Client: What surface does this nanobody cover on its target, a DUF1059 domain-containing protein?

The target sequence: MKTMTCEQLGGACDAEFQAETFDEIAQKAQQHGMEMLEIQDPGHLEAMQRIQVLMQDPQAMNNWYEGKQKEFENLPEDS

The starting nanobody: ELQLVESGGGLVQAGGSLTVSCAASGFTAFLYSDGWSRQAPGKERELVAGISLLGDTDYADTVKGRFTISRDNAKNTLYLQMNSLKPEDTAMYYCAREVFNPRRGRYDTYWGQGTQVTVSG

Predicted complex (target, then binder):
Amino acid sequence: MKTMTCEQLGGACDAEFQAETFDEIAQKAQQHGMEMLEIQDPGHLEAMQRIQVLMQDPQAMNNWYEGKQKEFENLPEDS
Amino acid sequence: ELQLVESGGGLVQAGGSLTVSCAASGFTAFLYSDGWSRQAPGKERELVAGISLLGDTDYADTVKGRFTISRDNAKNTLYLQMNSLKPEDTAMYYCAREVFNPRRGRYDTYWGQGTQVTVSG
């Protein structure tokens, strides 16, 4: 079990996500981002806009994802 | 696993309105966009409307001003509001979700089973 924050994933706040795999962390972070868009939070809108631009280039998106996955893998286990 | 289920299709008179829905359930992968496509008999499937992760919309020229795509994130449901319907809008309507697959470095598209819309008159 490891913890990453919204900010570590390029977001705009200090919300925490805990999971065994990076794929699960990414899913939780995306759900959080979608919820923040629903309430029109400006910081999360800006962060999601940067991600949407990145999505237009699959290689850049993959490079970003792999980089964050390595960051997750280098984190200490919780507890 | 991502599953998409359409509903709301039916028979409608020309000039009428109809809303079709797409309920998404199961695993939601990283970063996606959604859309509606349609296929009339003997024709190729065509994109009708799309909605981005952030909610930006786009439409085929043949439906602009008549169709509206929307998404309710709380219900995980995609909608297509169709107004001023014409007989040429008769088709099977499919929802789709395009998801980034980090293992393959590319996007994978998931489709529903389709819902029939028939416009008479």
């Amino acid at each position: 079990m490891k913890t990453m924050t919204c900010e570590q994933l390029g977001g705009a706040c200090d919300a925490e996500f805990q999971a065994e795999t990076f794929d699960e962390i990414a899913q939780k972070a995306q759900q959080h981002g979608m919820e923040m868009l629903e309430i029109q939070d400006p910081g999360h809108l800006e962060a999601m806009q940067r991600i949407q631009v990145l999505m237009q280039d699959p290689q850049a998106m993959n490079n970003w994802y792999e980089g964050k996955q390595k960051e997750f893998e280098n984190l200490p286990e919780d507890s | 696993e991502l599953q998409l289920v359409e509903s709301g299709g039916g028979l409608v008179q020309a000039g009428g309105s109809l809303t079709v829905s797409c309920a998404a359930s199961g695993f939601t992968a990283f970063l996606y966009s959604d859309g509606w496509s349609r296929q009339a008999p003997g024709k190729e499937r065509e994109l009708v409307a799309g909605i981005s992760l952030l909610g930006d919309t786009d439409y085929a020229d043949t439906v602009k001003g008549r169709f509206t795509i929307s998404r309710d994130n709380a219900k995980n449901t995609l909608y297509l509001q169709m107004n001023s319907l014409k007989p040429e809008d008769t088709a099977m309507y499919y929802c789709a979700r395009e998801v980034f697959n980090p293992r393959r470095g590319r996007y994978d598209t998931y489709w529903g089973q389709g819902t029939q819309v028939t416009v008479s008159g």

Consultant: It covers a helical surface rich in methionine and glutamine. All structures and outcomes here are computed, so they are plausible but unconfirmed by measurement. Numbering is sequential along each chain, with no antibody scheme.

Client: How does F100E/G105M, in the binder's CDR3, fare?

Consultant: The starting design, our incumbent, has no reliable pose, so its contacts are unknown. This variant scores below it. It cannot be placed reliably either, leaving the loss unexplained.

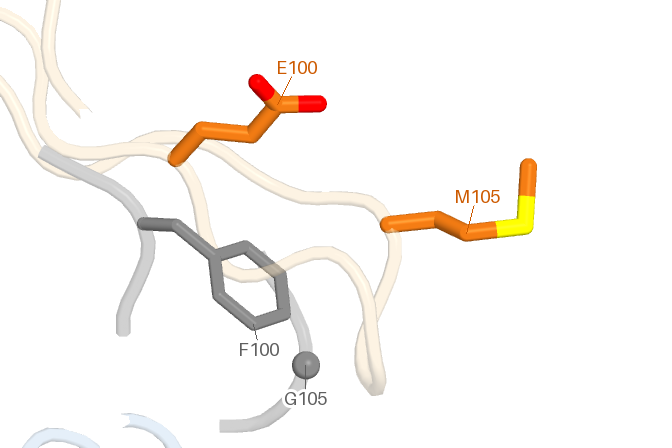
F100E/G105M, with the old binder laid onto the new pose; old side chains are gray, new ones orange and target residues blue, though none is near enough to draw here. Only one of the repeated predictions is pictured each time, with dashes for its possible hydrogen bonds; the text goes by what most predictions agree on, which may be fewer bonds.

Client: And L54N, in CDR2?

Consultant: The leucine's partners are unknown. The variant scores about level, so the incumbent stays. N54 hydrogen-bonds to target Q49 and rests against Q52, without evident benefit.

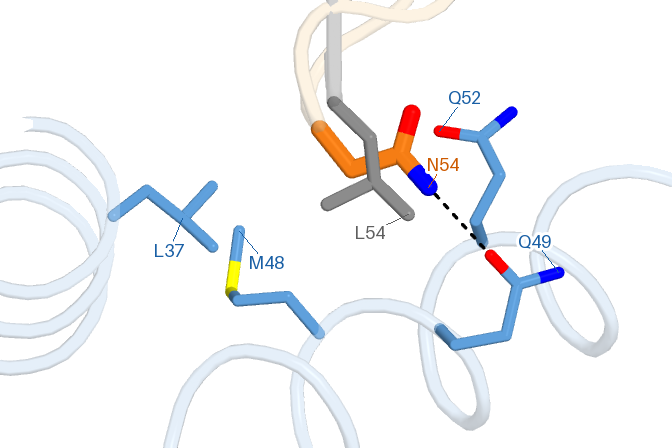
L54N beside target L37, M48, Q49 and Q52.

Client: What about F30R/Y107H, in CDR1 and CDR3?

Consultant: Neither original ring has assignable contacts. The pair underperforms in silico. The pose remains uncertain, so blaming lost hydrophobic surface is only a guess.

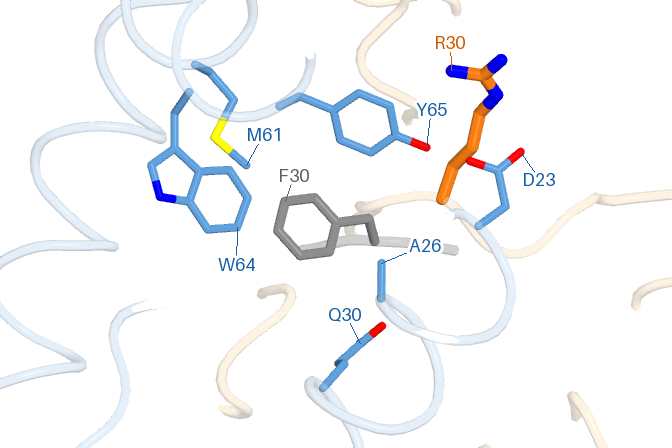
F30R with target D23, A26, Q30, M61, W64 and Y65.

Client: What does L31T/Y32I/R103N/G105Y do?

Consultant: Again the old contacts are unknown. The result is roughly a tie, and nothing is kept. T31 makes a backbone hydrogen bond to target Q30, I32 meets target M55, and Y105 meets target N62, while N103 finds no steady partner.

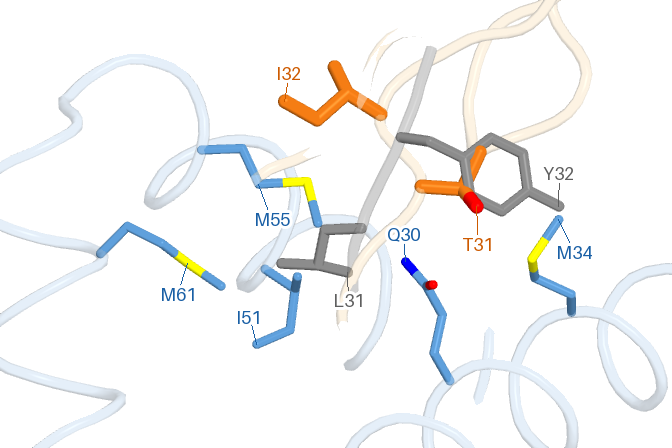
L31T/Y32I near target Q30, M34, I51, M55 and M61.

Client: And L31F/Y32L, both in CDR1?

Consultant: With no dependable starting pose, the old partners cannot be named. This variant is predicted to stabilize the complex and becomes the incumbent. F31 lies against target Q30 and M34, with a backbone hydrogen bond to Q30, and L32 contacts target M55. Flexible, nonpolar methionines plausibly suit both side chains, though neither mutation can take sole credit.

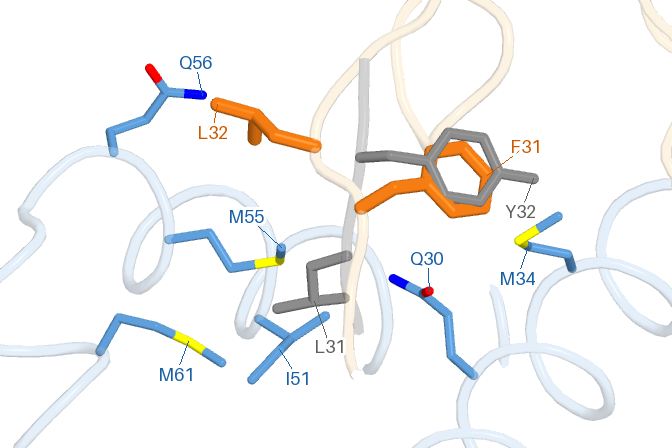
L31F/Y32L with target Q30, M34, I51, M55, Q56 and M61.

Client: How about F27W/T28V/R103N/Y107K?

Consultant: Binder F27 covers target D23, E24 and Q27, and T28 grazes Q27. R103 forms a salt bridge with target D23, while Y107 contacts target M55 and P58 and hydrogen-bonds to the M55 backbone. The variant comes out behind in the prediction. Its pose becomes uncertain, perhaps from removing the salt bridge or bringing a charge to a nonpolar patch.

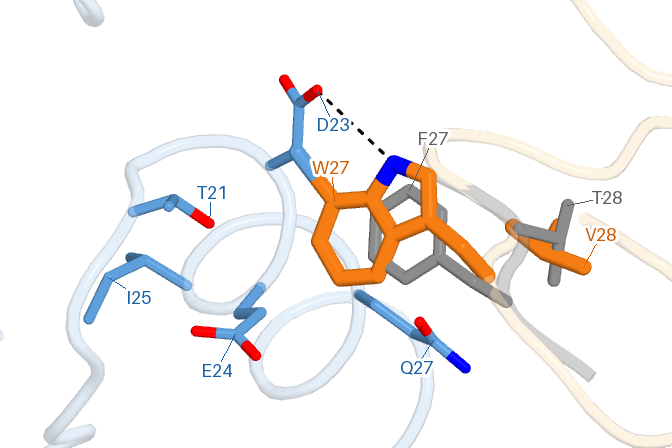
F27W/T28V near target T21, D23, E24, I25 and Q27.

Client: What happens with T28P/F30R/L54I/F100S?

Consultant: T28 only brushes the target, but F30 nestles among target A26, Q30, M55, M61, W64 and Y65. L54 contacts target M48, Q49 and Q52, with a backbone hydrogen bond to Q52, and F100 covers target M61, N62 and Y65. The variant scores far below the incumbent. No dependable pose remains, probably because well-packed rings give way to polar groups, though the mutations cannot be separated.

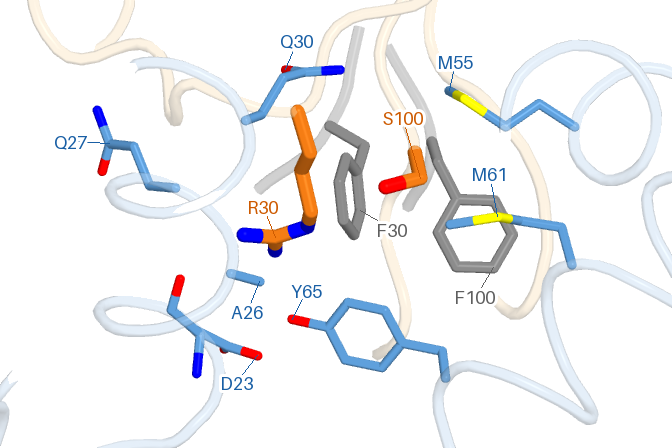
F30R/F100S laid onto the earlier design's pose, with target residues including A26, Q30, M55, M61 and Y65.

Client: And F31L/L32Y/R103H/R106G?

Consultant: F31 contacts target Q30 and M34, L32 meets target M55, R103 pairs with target D23, and R106 has no steady partner. The set is predicted to destabilize the complex. L31 keeps the backbone bond but shifts to target I51, M55 and M61. Y32 merely skims the surface, H103 hydrogen-bonds to D23, and G106 stays unengaged. Binder L53 gains M55, but F30 loses it, and F27 loses target D23 and E24. This rearranged CDR1 packing may be the cost.

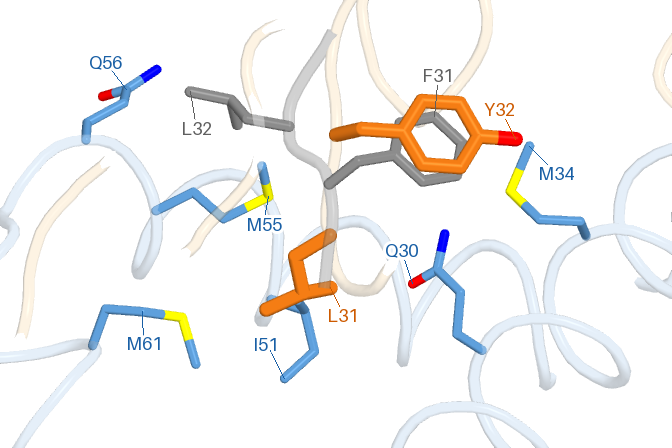
F31L/L32Y beside target Q30, M34, I51, M55, Q56 and M61.

Client: What of F30R/P102A?

Consultant: F30 occupies the largely nonpolar patch around target M55 and M61, and P102 leans on target Y65. This pair is predicted to be severely damaging. The binder has no clear placement, and charged arginine likely suits that patch poorly, although losing the rigid proline may contribute.

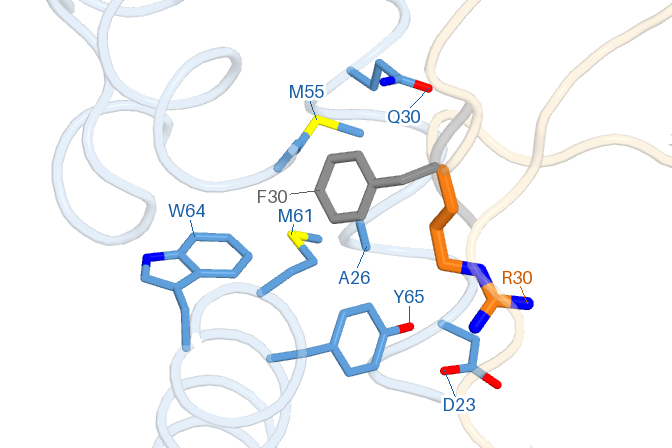
F30R laid onto the earlier design's pose, among target residues including A26, Q30, M55, M61, W64 and Y65.

Client: And F100W alone?

Consultant: F100 sits against target M61, N62 and Y65. Tryptophan outperforms it in silico and is carried forward. W100 keeps those partners and adds target P58, suggesting that the larger ring spans more of this helix.

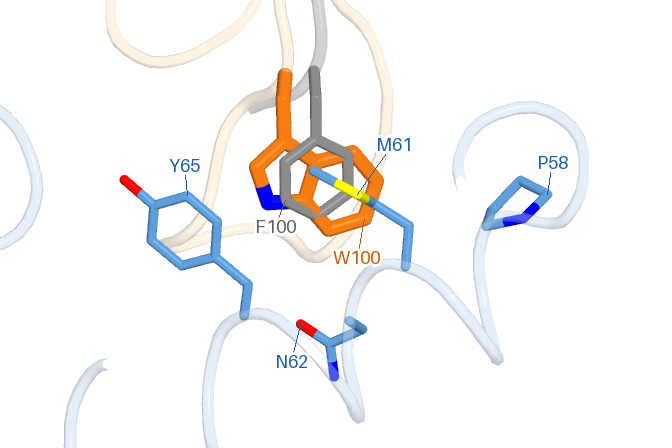
F100W with target P58, M61, N62 and Y65.

Client: How does L54R/W100S compare?

Consultant: L54 rests on target M48, Q49 and Q52, and W100 spans target P58, M61, N62 and Y65. The variant falls far behind in the prediction. Its pose is unresolved, plausibly because two hydrophobic contact points turn polar together.

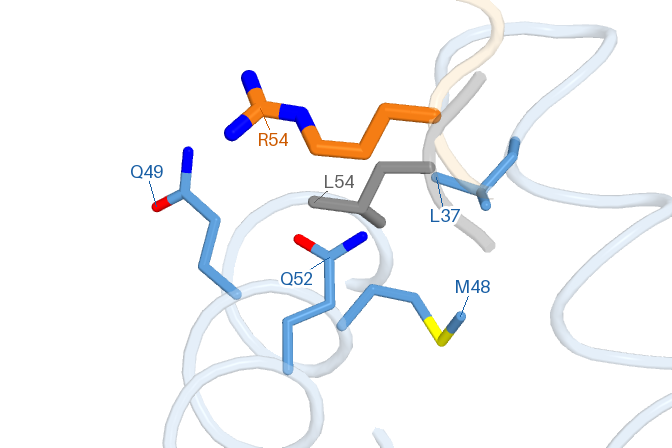
L54R near target L37, M48, Q49 and Q52.

Client: What about A29I/F31W/L54Y/D58N?

Consultant: Binder A29 shares a backbone-to-backbone hydrogen bond with target Q27. F31 contacts target Q30 and M34, L54 contacts target M48, Q49 and Q52, and binder D58 has no steady partner. The set is predicted to destabilize the complex greatly. Yet I29 reaches target D23, W31 adds a hydrogen bond to Q30, and Y54 adds target L37 and a bond to the Q49 backbone. N58 remains unengaged. Framework N73 loses its backbone hydrogen bond to target Q31, but the contacts hardly explain so large a drop.

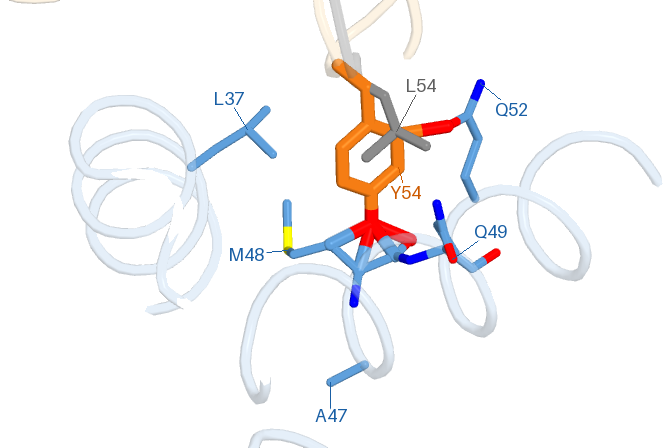
L54Y with target L37, A47, M48, Q49 and Q52.

Client: And W100L?

Consultant: W100 lies across target P58, M61, N62 and Y65. Leucine underperforms badly in silico. It retains only M61, while binder Y107 trades packing against target M55 for P58. Hydrophobicity alone seems insufficient here without a broad ring.

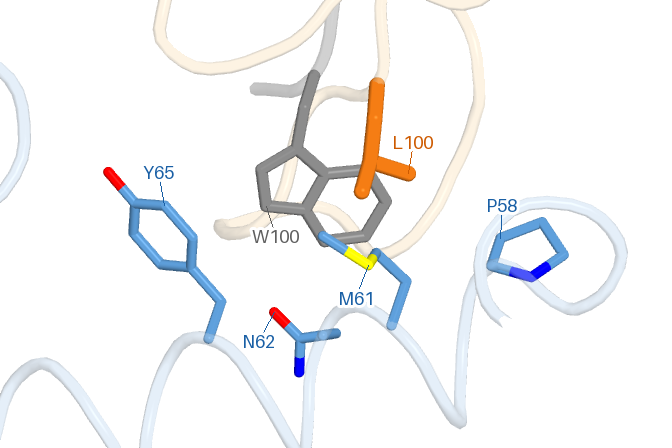
W100L beside target P58, M61, N62 and Y65.

Client: What does A29I/S52L/L54Y/E98T give?

Consultant: A29 bonds to the target's Q27 backbone, and L54 contacts target M48, Q49 and Q52. Binder S52 grazes Q52, and E98 has no lasting contact. The variant scores below the incumbent. I29 keeps its bond and adds target D23 and Y65, and binder T28 gains a backbone bond to Q27. L52 and T98 engage little or nothing. Y54 meets target L37 and M48 but leaves Q49 and Q52, which may outweigh the gains.

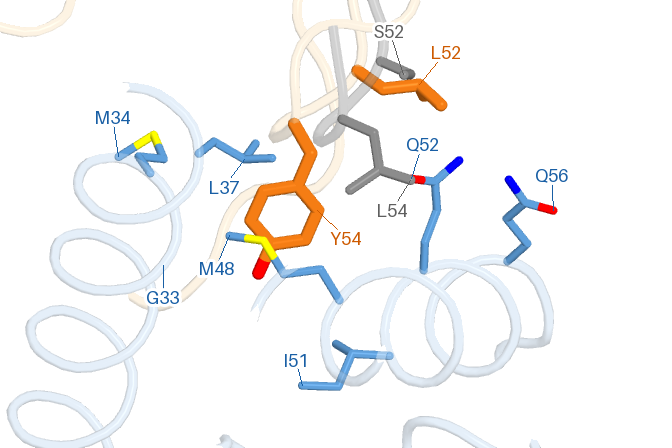
L54Y/S52L among target residues including M34, L37, M48, Q52 and Q56.

Client: How about F27N/S52G/L53T/Y107W?

Consultant: F27 covers target D23, E24 and Q27, S52 brushes target Q52, and L53 contacts target Q30, M34 and M48. Y107 rests on target M55 and bonds to its backbone. This variant comes out ahead in the prediction and becomes the incumbent. T53 keeps M34 and hydrogen-bonds to Q52, while W107 preserves both M55 interactions and adds target M61. N27 and G52 have no steady partners, F30 loses target W64, and L54 loses its backbone bond to Q52. The gains at 53 and 107 may more than compensate.

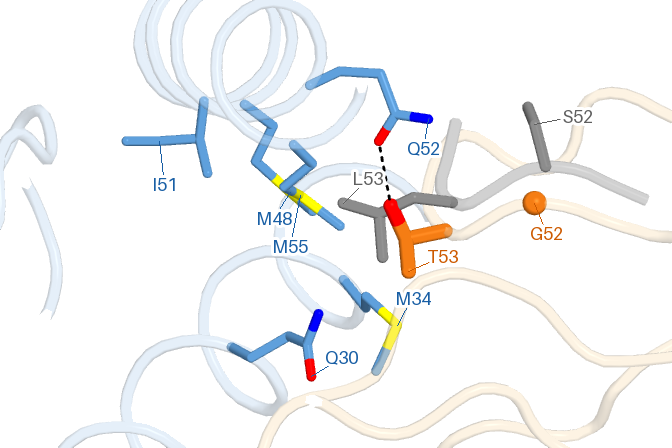
L53T/S52G with target Q30, M34, M48, I51, Q52 and M55.

Client: And the reversal T53L by itself?

Consultant: T53 touches target M34 and hydrogen-bonds to Q52. Restoring leucine is predicted to be damaging, so threonine stays. L53 packs more widely, against target Q30, M34, M48 and M55, but lacks that bond. A small hydroxyl-bearing side chain apparently serves better here than bulk.

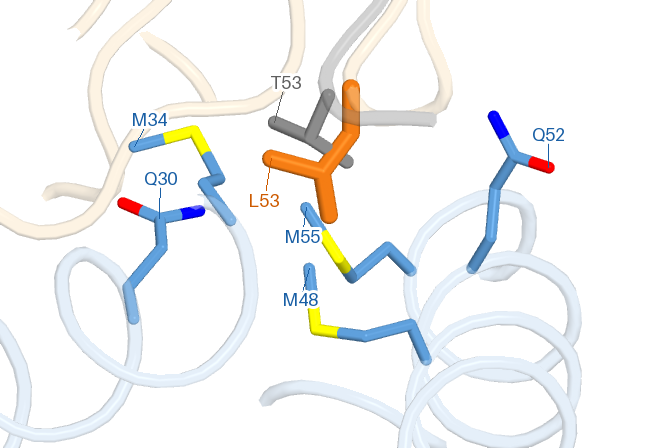
T53L near target Q30, M34, M48, Q52 and M55.

Client: What about A29Q?

Consultant: A29 now only skims target Q27 and Q30. Glutamine is predicted to be tolerated, with no clear gain, so the incumbent stands. Q29 brushes the same residues, probably adding little to the interface.

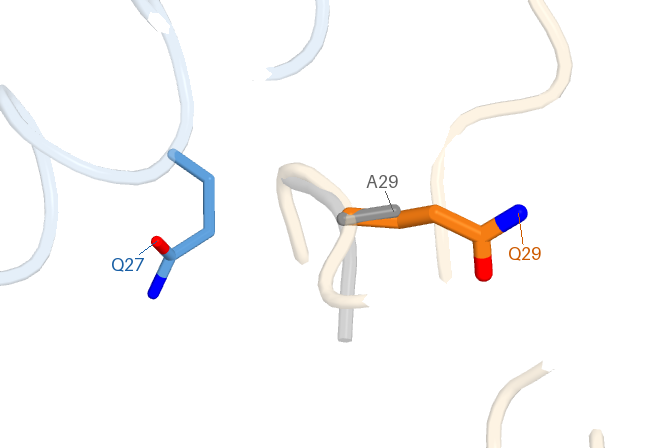
A29Q beside target Q27.

Client: Which design is best overall?

Consultant: The one carrying F27N/L31F/Y32L/S52G/L53T/F100W/Y107W. It scores far above the start, though its predicted interface is only moderately confident.

Its sequence: ELQLVESGGGLVQAGGSLTVSCAASGNTAFFLSDGWSRQAPGKERELVAGIGTLGDTDYADTVKGRFTISRDNAKNTLYLQMNSLKPEDTAMYYCAREVWNPRRGRWDTYWGQGTQVTVSG

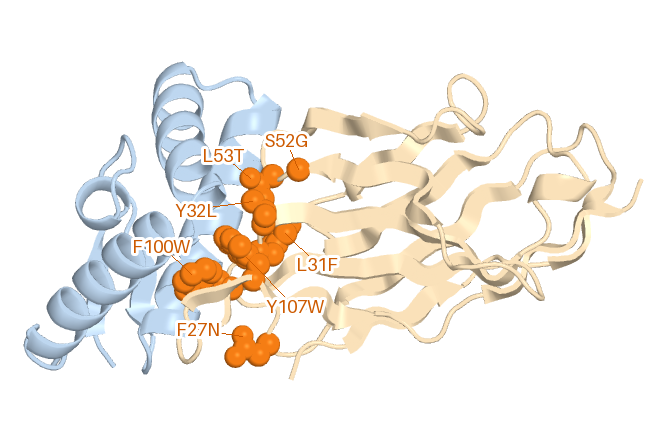
The whole final complex, with the target pale blue, the binder pale orange and side chains that differ from the start as orange spheres.

Client: So what does this target want from a binder?

Consultant: The predictions favor aromatic and aliphatic side chains against its methionines. In CDR1, that means F30 on target M55 and M61, F31 on M34, and L32 on M55. In CDR3, W107 covers M55 and M61, P102 meets target Y65, and position 100 prefers a broad ring: single mutations put tryptophan above phenylalanine and far above leucine. In CDR2, L54 covers target M48, while threonine beats leucine at 53, likely through its bond to target Q52.

Other hydrogen bonds surround this packing, from binder T28 to target Q27, from the F31 backbone to target Q30, and from framework N73 to target Q31 and E38.

The predictions disfavor giving up the ring at 100. They also caution against arginine at 30 and arginine or tyrosine at 54, though those appear only alongside other mutations. Extra bulk and extra contacts do not by themselves improve the modelled complex.